# Mutating a minibinder against a Nonomuraea helix-turn-helix protein

The binder covers a strongly basic surface on a helix-turn-helix domain-containing protein from Nonomuraea. The patch spans a short helix, the following turn, the start of the next helix and a separate loop, with lysines and arginines surrounding a few nonpolar side chains.

Target sequence: MKSSPKVDGRQQQDDHLPLLLTIPQVAKELGLKSRDAVYDRIRSGQLRAVDVAGPGSTRTLLRVPADSLRDYIRACPEVHNP

Starting binder, 88 residues: SLEKEIIDLFANWFTLEQLEIIFSGKASPEEYRRIIRENFLDGSMARELLEETAKELGLSVEELIRIMKENNMGEDFLKEILEFIKNN

Backbone model:
């Protein structure tokens, strides 16, 4: 018996997420190679994004709420015989 | 200003707290590397930061790098991102 059980809930991955993620942070969390992969998922509605730029801003400032990322992961199909 | 435009473009890549660290010029190399690890999967994604920023400004990547270095616009962070791109 060589393996140790995982430590309790103090190693919860979801607790490390900021409330709002930048597009590159989403790519990193999902292991996607590019920001385009994240944008594709936003355009398809699989990920929700919000524009947090203030009124009068000339540029959009996109963020992804952490709950959107959690919902996305939950909706991914499970793979049973890779 | 050009600096403000660069910061505004970087804001799509970094949190406001990270931007303050990047453009202060006062952080350690370890702090810059932490920001890079938090935001980029590999060197290819990190290169996109420079390419997209340069494109939005009508510059080549080389021109963007030169301008940031000459004007002390996050030049220590730029050094670390370039090293990360080279090695990852």
């Amino acid at each position: 018996m060589k393996s140790s059980p995982k430590v309790d809930g103090r190693q919860q991955q979801d607790d490390h997420l900021p409330l709002l993620l930048t597009i590159p942070q989403v790519a990193k969390e999902l292991g996607l190679k590019s920001r385009d992969a994240v944008y594709d998922r936003i355009r398809s509605g699989q990920l929700r994004a919000v524009d947090v730029a203030g009124p009068g801003s000339t540029r959009t400032l996109l963020r992804v709420p952490a709950d959107s990322l959690r919902d996305y992961i939950r909706a991914c199909p499970e793979v049973h015989n890779p | 200003s050009l600096e403000k435009e660069i910061i505004d473009l970087f804001a799509n890549w970094f949190t406001l707290e990270q931007l303050e660290i990047i453009f202060s010029g006062k952080a350690s190399p370890e702090e810059y590397r932490r920001i890079i690890r938090e935001n980029f999967l590999d060197g290819s994604m990190a290169r996109e930061l420079l390419e997209e920023t340069a494109k939005e400004l009508g510059l080549s990547v080389e021109e963007l790098i030169r301008i940031m270095k000459e004007n002390n616009m996050g030049e220590d962070f730029l050094k670390e991102i370039l090293e990360f791109i080279k090695n990852n």

All structures and binding effects here, however plausible, are computed predictions rather than measurements.

The binder's first helix sets Leu9 against the target's Arg59, Ala11 against its Leu61 and Arg63, and Trp13 against its Pro24 and Arg35. Further along, binder Arg37, Leu41 and Met45 meet the target's short helix and turn, while binder Glu48 and Glu52 form salt bridges with target Arg35. Every mutation is in the binder, and each variant is built on and compared with the running best.

## F14M

Phe14, in a loop, only grazes the target's Thr22 and Arg63. With methionine there, predicted binding is unchanged, and the starting design stays. Met14 is just as peripheral, although binder Asn12 gains hydrogen bonds to the target backbone at Thr60 and Leu62.

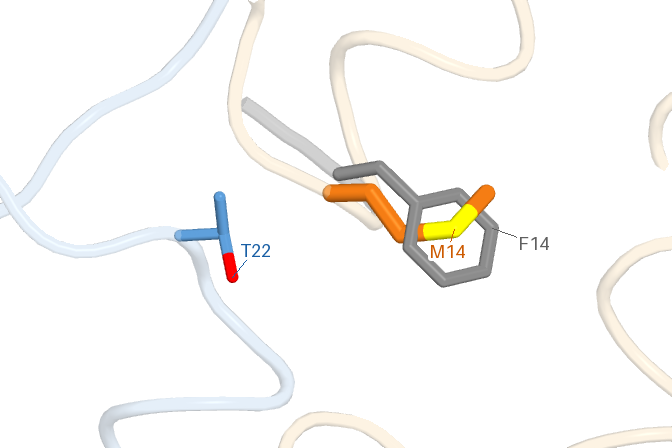
F14M beside target Thr22, with the old side chain gray, the new one orange and target residues blue. The close-ups each come from a single predicted structure, whose polar contacts are dashed; the text follows the consensus of the predictions, so the two can differ.

## N12Q

Asn12, in helix 1, lies loosely along target residues 22–24 and 60–63. The variant scores above the starting design and becomes the running best. Gln12 hydrogen-bonds to the backbone of target Thr60, and binder Glu5 gains a salt bridge with target Arg59. The extra methylene probably helps the amide reach this loop.

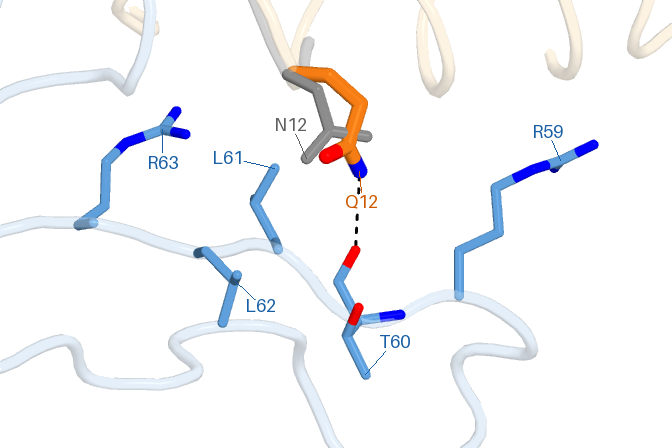
N12Q with target residues Arg59 through Arg63.

## L41Q, E48D and E52Q

Loop residue Leu41 packs against target Lys33, while Glu48 and Glu52 in helix 4 pair with target Arg35. Predicted binding is reduced. Gln41 finds the backbone of target Leu32 and binder Glu56 pairs with target Arg59, but both Arg35 salt bridges disappear, as does binder Trp13's backbone hydrogen bond to target Thr22. Shortening one acid and neutralizing the other is a likely cost.

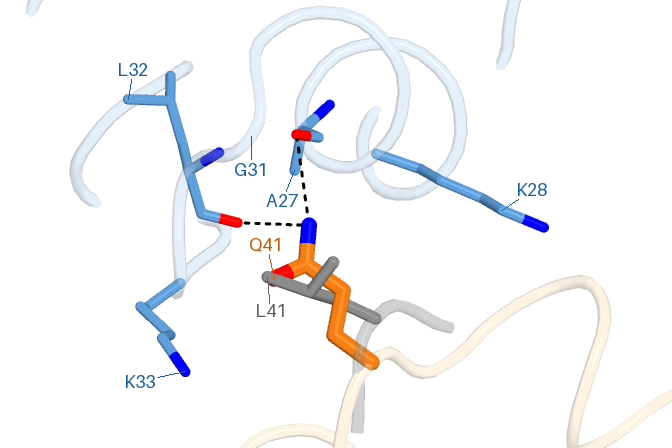
L41Q near target Lys28, Leu32 and Lys33.

## R37E

Arg37, in helix 3, hydrogen-bonds to target Lys28 through its backbone. The charge reversal scores level with the running best and is not kept. Glu37 hardly reaches the lysine, suggesting that an acid gains little unless it is placed to pair.

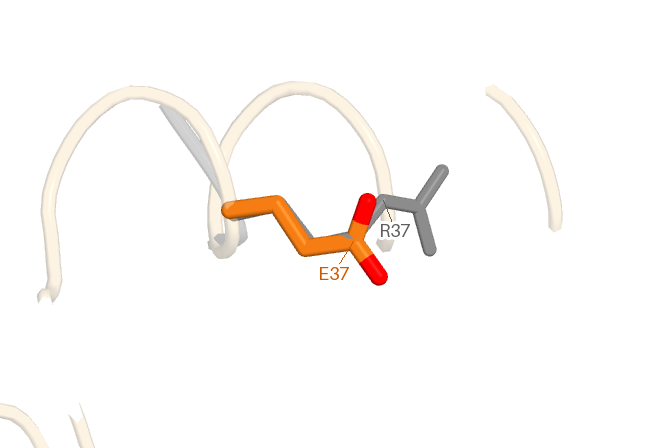
R37E, with no target residue close enough to draw.

## A11Q, Q12T and N39R

Ala11 makes a backbone hydrogen bond to target Arg63, Gln12 binds the target's Thr60 backbone, and Asn39 in helix 3 brushes the target's short helix. This variant scores far below the running best, with no reliable binding pose. Threonine may be too short to replace Gln12, and arginine adds positive charge near a basic surface, but neither effect is isolated.

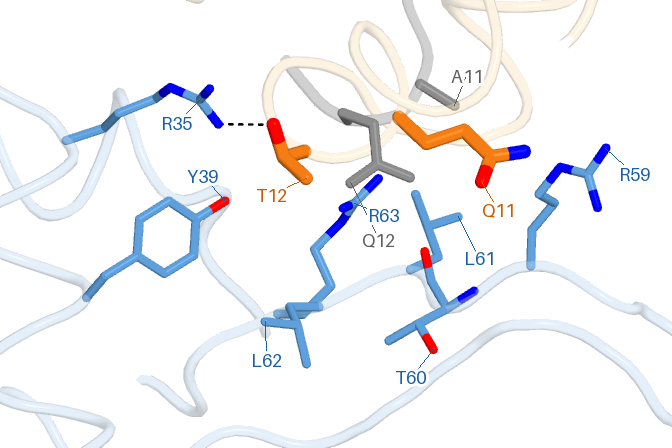
Q12T and A11Q with target Arg35, Tyr39 and Arg59 through Arg63.

## E5D, M45I and E48Q

Glu5 pairs with target Arg59, Met45 in helix 4 rests on target Ala27 and Ser34, and Glu48 pairs with target Arg35. Together the mutations reduce predicted binding. Asp5 keeps its salt bridge, Ile45 trades Ala27 for target Lys33, and neutral Gln48 only skims Arg35. The lost charge pair or the branched side chain at 45 could be responsible.

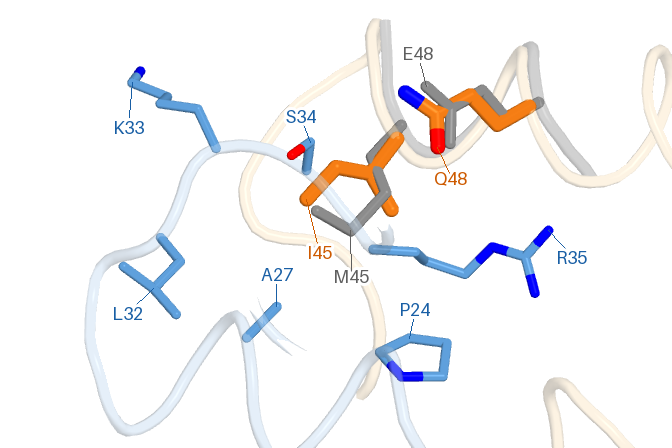
M45I and E48Q near target Ala27, Lys33, Ser34 and Arg35.

## A11Q and T15G

Ala11 bonds through its backbone to target Arg63, and loop residue Thr15 lightly contacts target Thr22, Gln25 and Arg63. Predicted binding is improved, and both mutations are carried forward. Gln11 keeps the backbone bond and packs against target Leu61, while binder Gln18 and Asn39 gain contacts with target Gln25. Glycine may let the loop settle closer, though the two mutations share the credit.

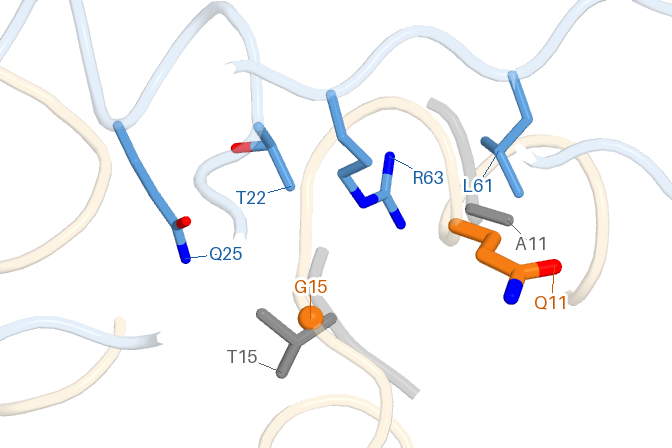
A11Q and T15G with target Thr22, Gln25, Leu61 and Arg63.

## F14Y and E48D

Phe14 sits at the fringe of target Thr22 and Arg63, and Glu48 pairs with target Arg35. The variant scores below the running best. Tyr14 remains marginal and Asp48 keeps the salt bridge, so the contacts do not explain the drop.

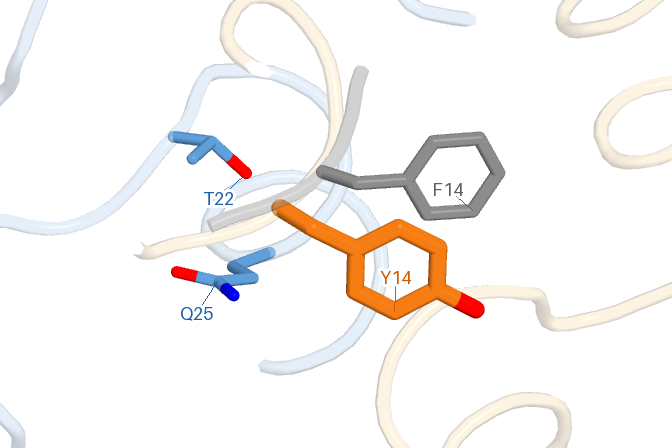
F14Y near target Thr22 and Gln25.

## N39H

Asn39 now both packs against and hydrogen-bonds to target Gln25. Predicted binding is greatly reduced by this single mutation. His39 keeps the packing but not the bond. Binder Gln18 also loses its bond to Gln25, and Met45 shifts from target Ala27 toward Arg35. The bulkier ring probably fits poorly where a small amide sits well.

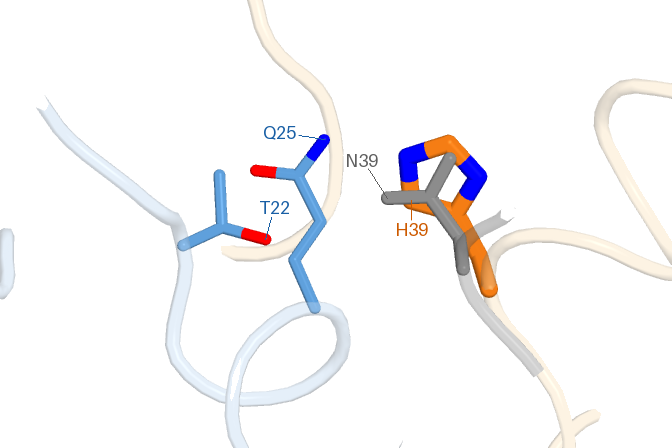
N39H beside target Thr22 and Gln25.

## F14M, N39H and L41I

Phe14 is peripheral, Asn39 holds target Gln25, and Leu41 lies on target Lys28 and Lys33. The combination scores below the running best. Ile41 adds target Ala27, and His39 does hydrogen-bond to Gln25 here, yet binder Gln18 and Met45 lose the same contacts as before. Histidine remains the main suspect, perhaps for its shape more than its bonding.

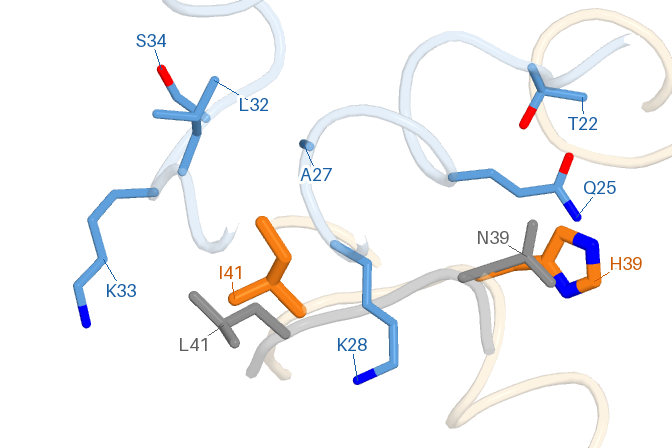
L41I and N39H near target Gln25, Ala27, Lys28 and Lys33.

## F40I and M45G

Loop residue Phe40 grazes target Lys28, and Met45 packs against target Ala27 and Ser34. Predicted binding is reduced. Ile40 stays marginal, Gly45 makes no lasting contact, and binder Leu41 leaves target Lys33 for the vacated surface. Glycine probably costs both packing and helix stability.

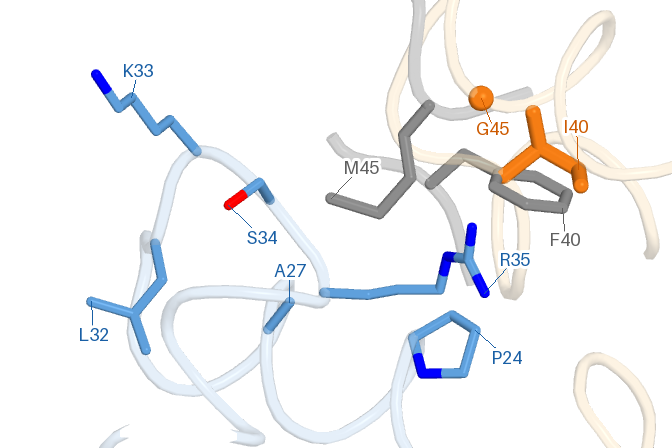
M45G and F40I near target Pro24, Ala27 and Ser34.

## F14L and M45T

Phe14 has only glancing contact with target Thr22 and Arg63, whereas Met45 lies against target Ala27 and Ser34. The variant falls far below the running best and cannot be placed confidently on the target. Short, polar threonine seems a poor substitute for methionine, although Leu14 may contribute.

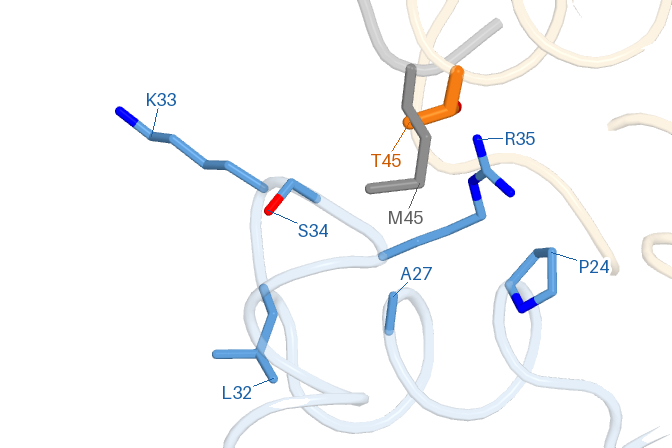
M45T with target Pro24, Ala27 and Leu32 through Arg35.

## W13Y and N88Q

Trp13 packs against target Pro24 and Arg35 and bonds through its backbone to target Thr22, while terminal Asn88 has no lasting target contact. Predicted binding is reduced. Gln88 stays uninvolved, and Tyr13 keeps the old contacts and adds a hydrogen bond to Arg35. However, binder Glu52 loses its salt bridge and Met45 leaves target Ser34. The hydroxyl may compete with a better partner for the arginine.

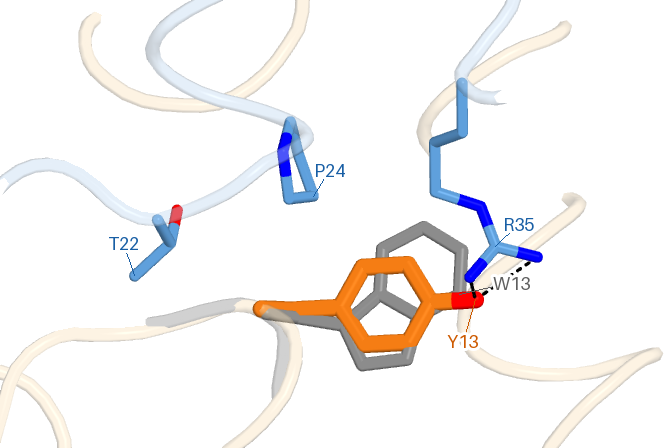
W13Y with target Thr22, Pro24 and Arg35.

## Q11A, W13F and L41I

Gln11 contacts target Leu61 and Arg63, Trp13 covers target Pro24 and Arg35, and Leu41 lies on target Lys28 and Lys33. Predicted binding is unchanged, so the running best stands. Ala11 and Phe13 preserve their predecessors' contacts, Ile41 swaps Lys33 for target Gly31, and binder Met45 gains Arg35. A smaller aromatic ring appears sufficient at 13.

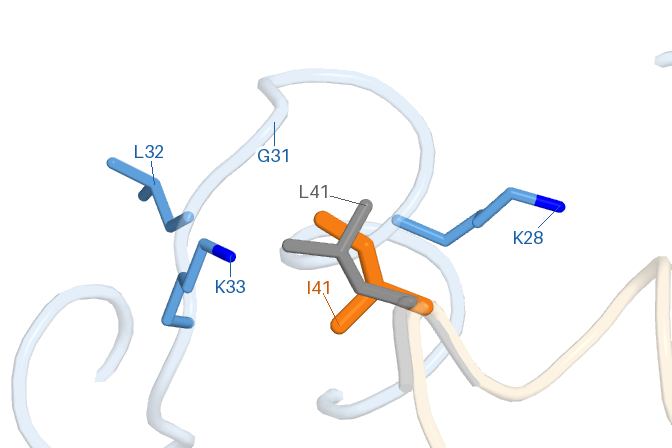
L41I beside target Lys28, Gly31, Leu32 and Lys33.

## E5N and M45F

Glu5 forms a salt bridge with target Arg59, and Met45 covers target Ala27 and Ser34. This pair scores below the running best. Asn5 loses its hold, and Phe45 packs against target Pro24, Ala27 and Arg35 but leaves Ser34. Either the missing charge or the rigid ring could account for the result.

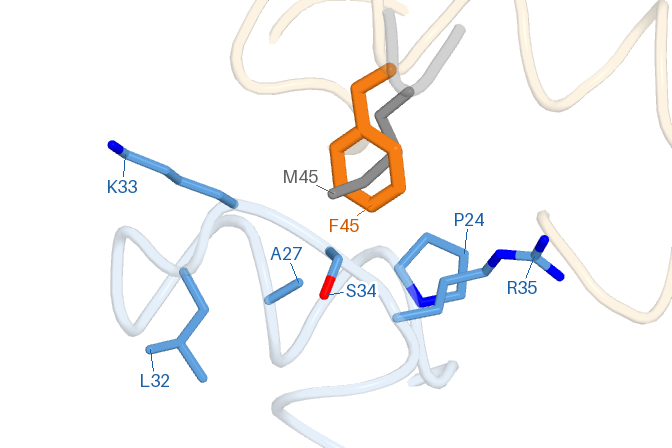
M45F near target Pro24, Ala27, Ser34 and Arg35.

## Q12L and W13Q

Gln12 bonds to the target's Thr60 backbone, and Trp13 rests on target Pro24 and Arg35. Predicted binding is sharply reduced, and no dependable pose emerges. Leucine's side chain cannot hydrogen-bond and glutamine has no aromatic face, so two neighboring anchors are probably lost together.

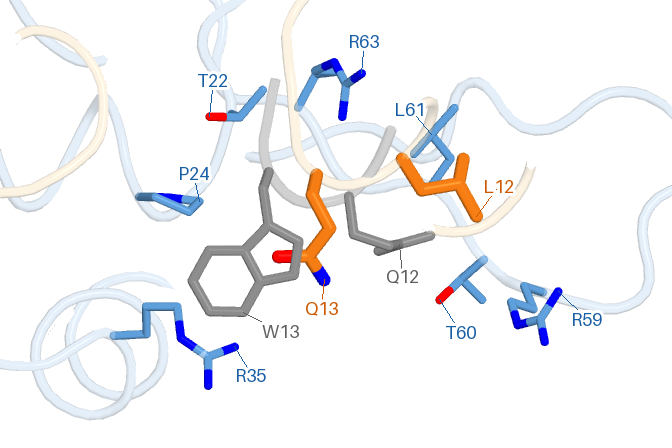
Q12L and W13Q laid onto the earlier design's pose, with target Pro24, Arg35 and Thr60 among the residues drawn.

## W13F, F14M and L41I

Trp13 lies on target Pro24 and Arg35, Phe14 skims target Thr22 and Arg63, and Leu41 packs against target Lys28 and Lys33. The variant scores above the running best and replaces it. Phe13 and Met14 keep similar contacts, Ile41 adds target Gly31, and binder Met45 moves from target Ala27 to Arg35. Binder Gln18's bond and Asn39's packing with target Gln25 are lost. Better nonpolar fit may outweigh those losses, but no single mutation can be credited.

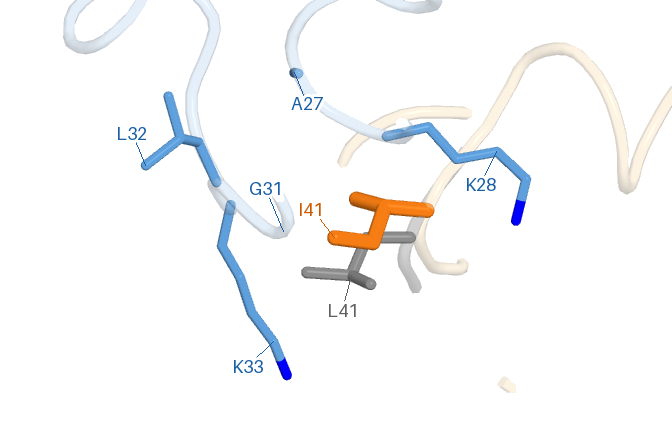
L41I with target Ala27, Lys28, Gly31, Leu32 and Lys33.

## Q11A and S44A

Gln11 packs against target Leu61 and bonds through its backbone to target Arg63, while Ser44 in helix 4 has no stable target contact. The variant scores about the same and is not kept. Ala11 loses the packing but retains the bond, and Ala44 stays uninvolved, suggesting that the backbone matters most at 11.

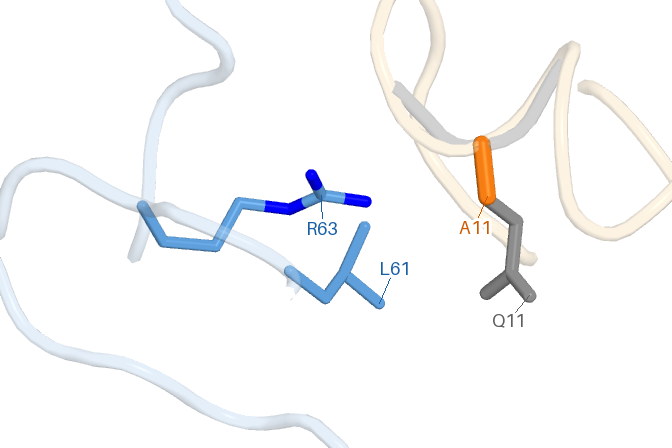
Q11A beside target Leu61 and Arg63.

## What this target wants

The best design overall carries A11Q, N12Q, W13F, F14M, T15G and L41I. It scores far above the starting design, with a confidently predicted interface.

Final binder: SLEKEIIDLFQQFMGLEQLEIIFSGKASPEEYRRIIRENFIDGSMARELLEETAKELGLSVEELIRIMKENNMGEDFLKEILEFIKNN

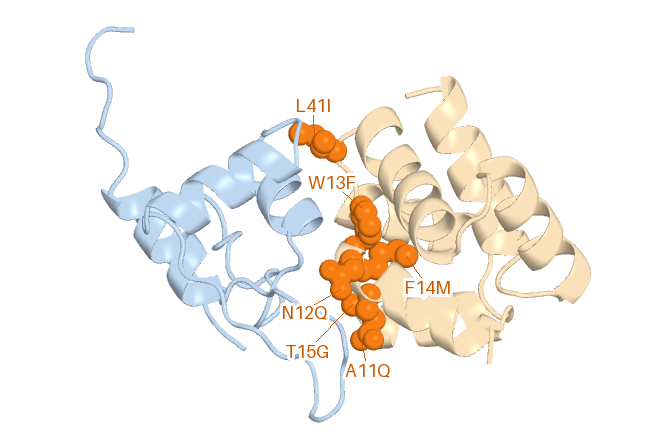
The final complex, with the target pale blue, the binder pale orange and side chains that differ from the start as orange spheres.

In the binder's first helix, the predictions favor glutamine at 12 to reach the target's Thr60 backbone, and phenylalanine or tryptophan at 13 to cover its Pro24 and Arg35. Backbone hydrogen bonds from binder positions 11 and 13 to target Arg63 and Thr22 support these anchors, and binder Leu9 packs against target Arg59.

Further along the binder, they favor a small amide at 39 for target Gln25, and isoleucine or leucine at 41 against the nonpolar stems of target Lys28 and Lys33. Flexible methionine suits 45, over target Pro24, Ser34 and Arg35, and glutamates suit 48 and 52, paired with that same arginine.

The predictions disfavor histidine at 39 most directly. Variants that replace Met45, shorten or neutralize the glutamates facing Arg35, or put a polar side-chain group such as a hydroxyl or amide at 13 also score lower, though always alongside other mutations. An added hydrogen bond is no guarantee of better predicted binding, especially when a salt bridge is lost with it.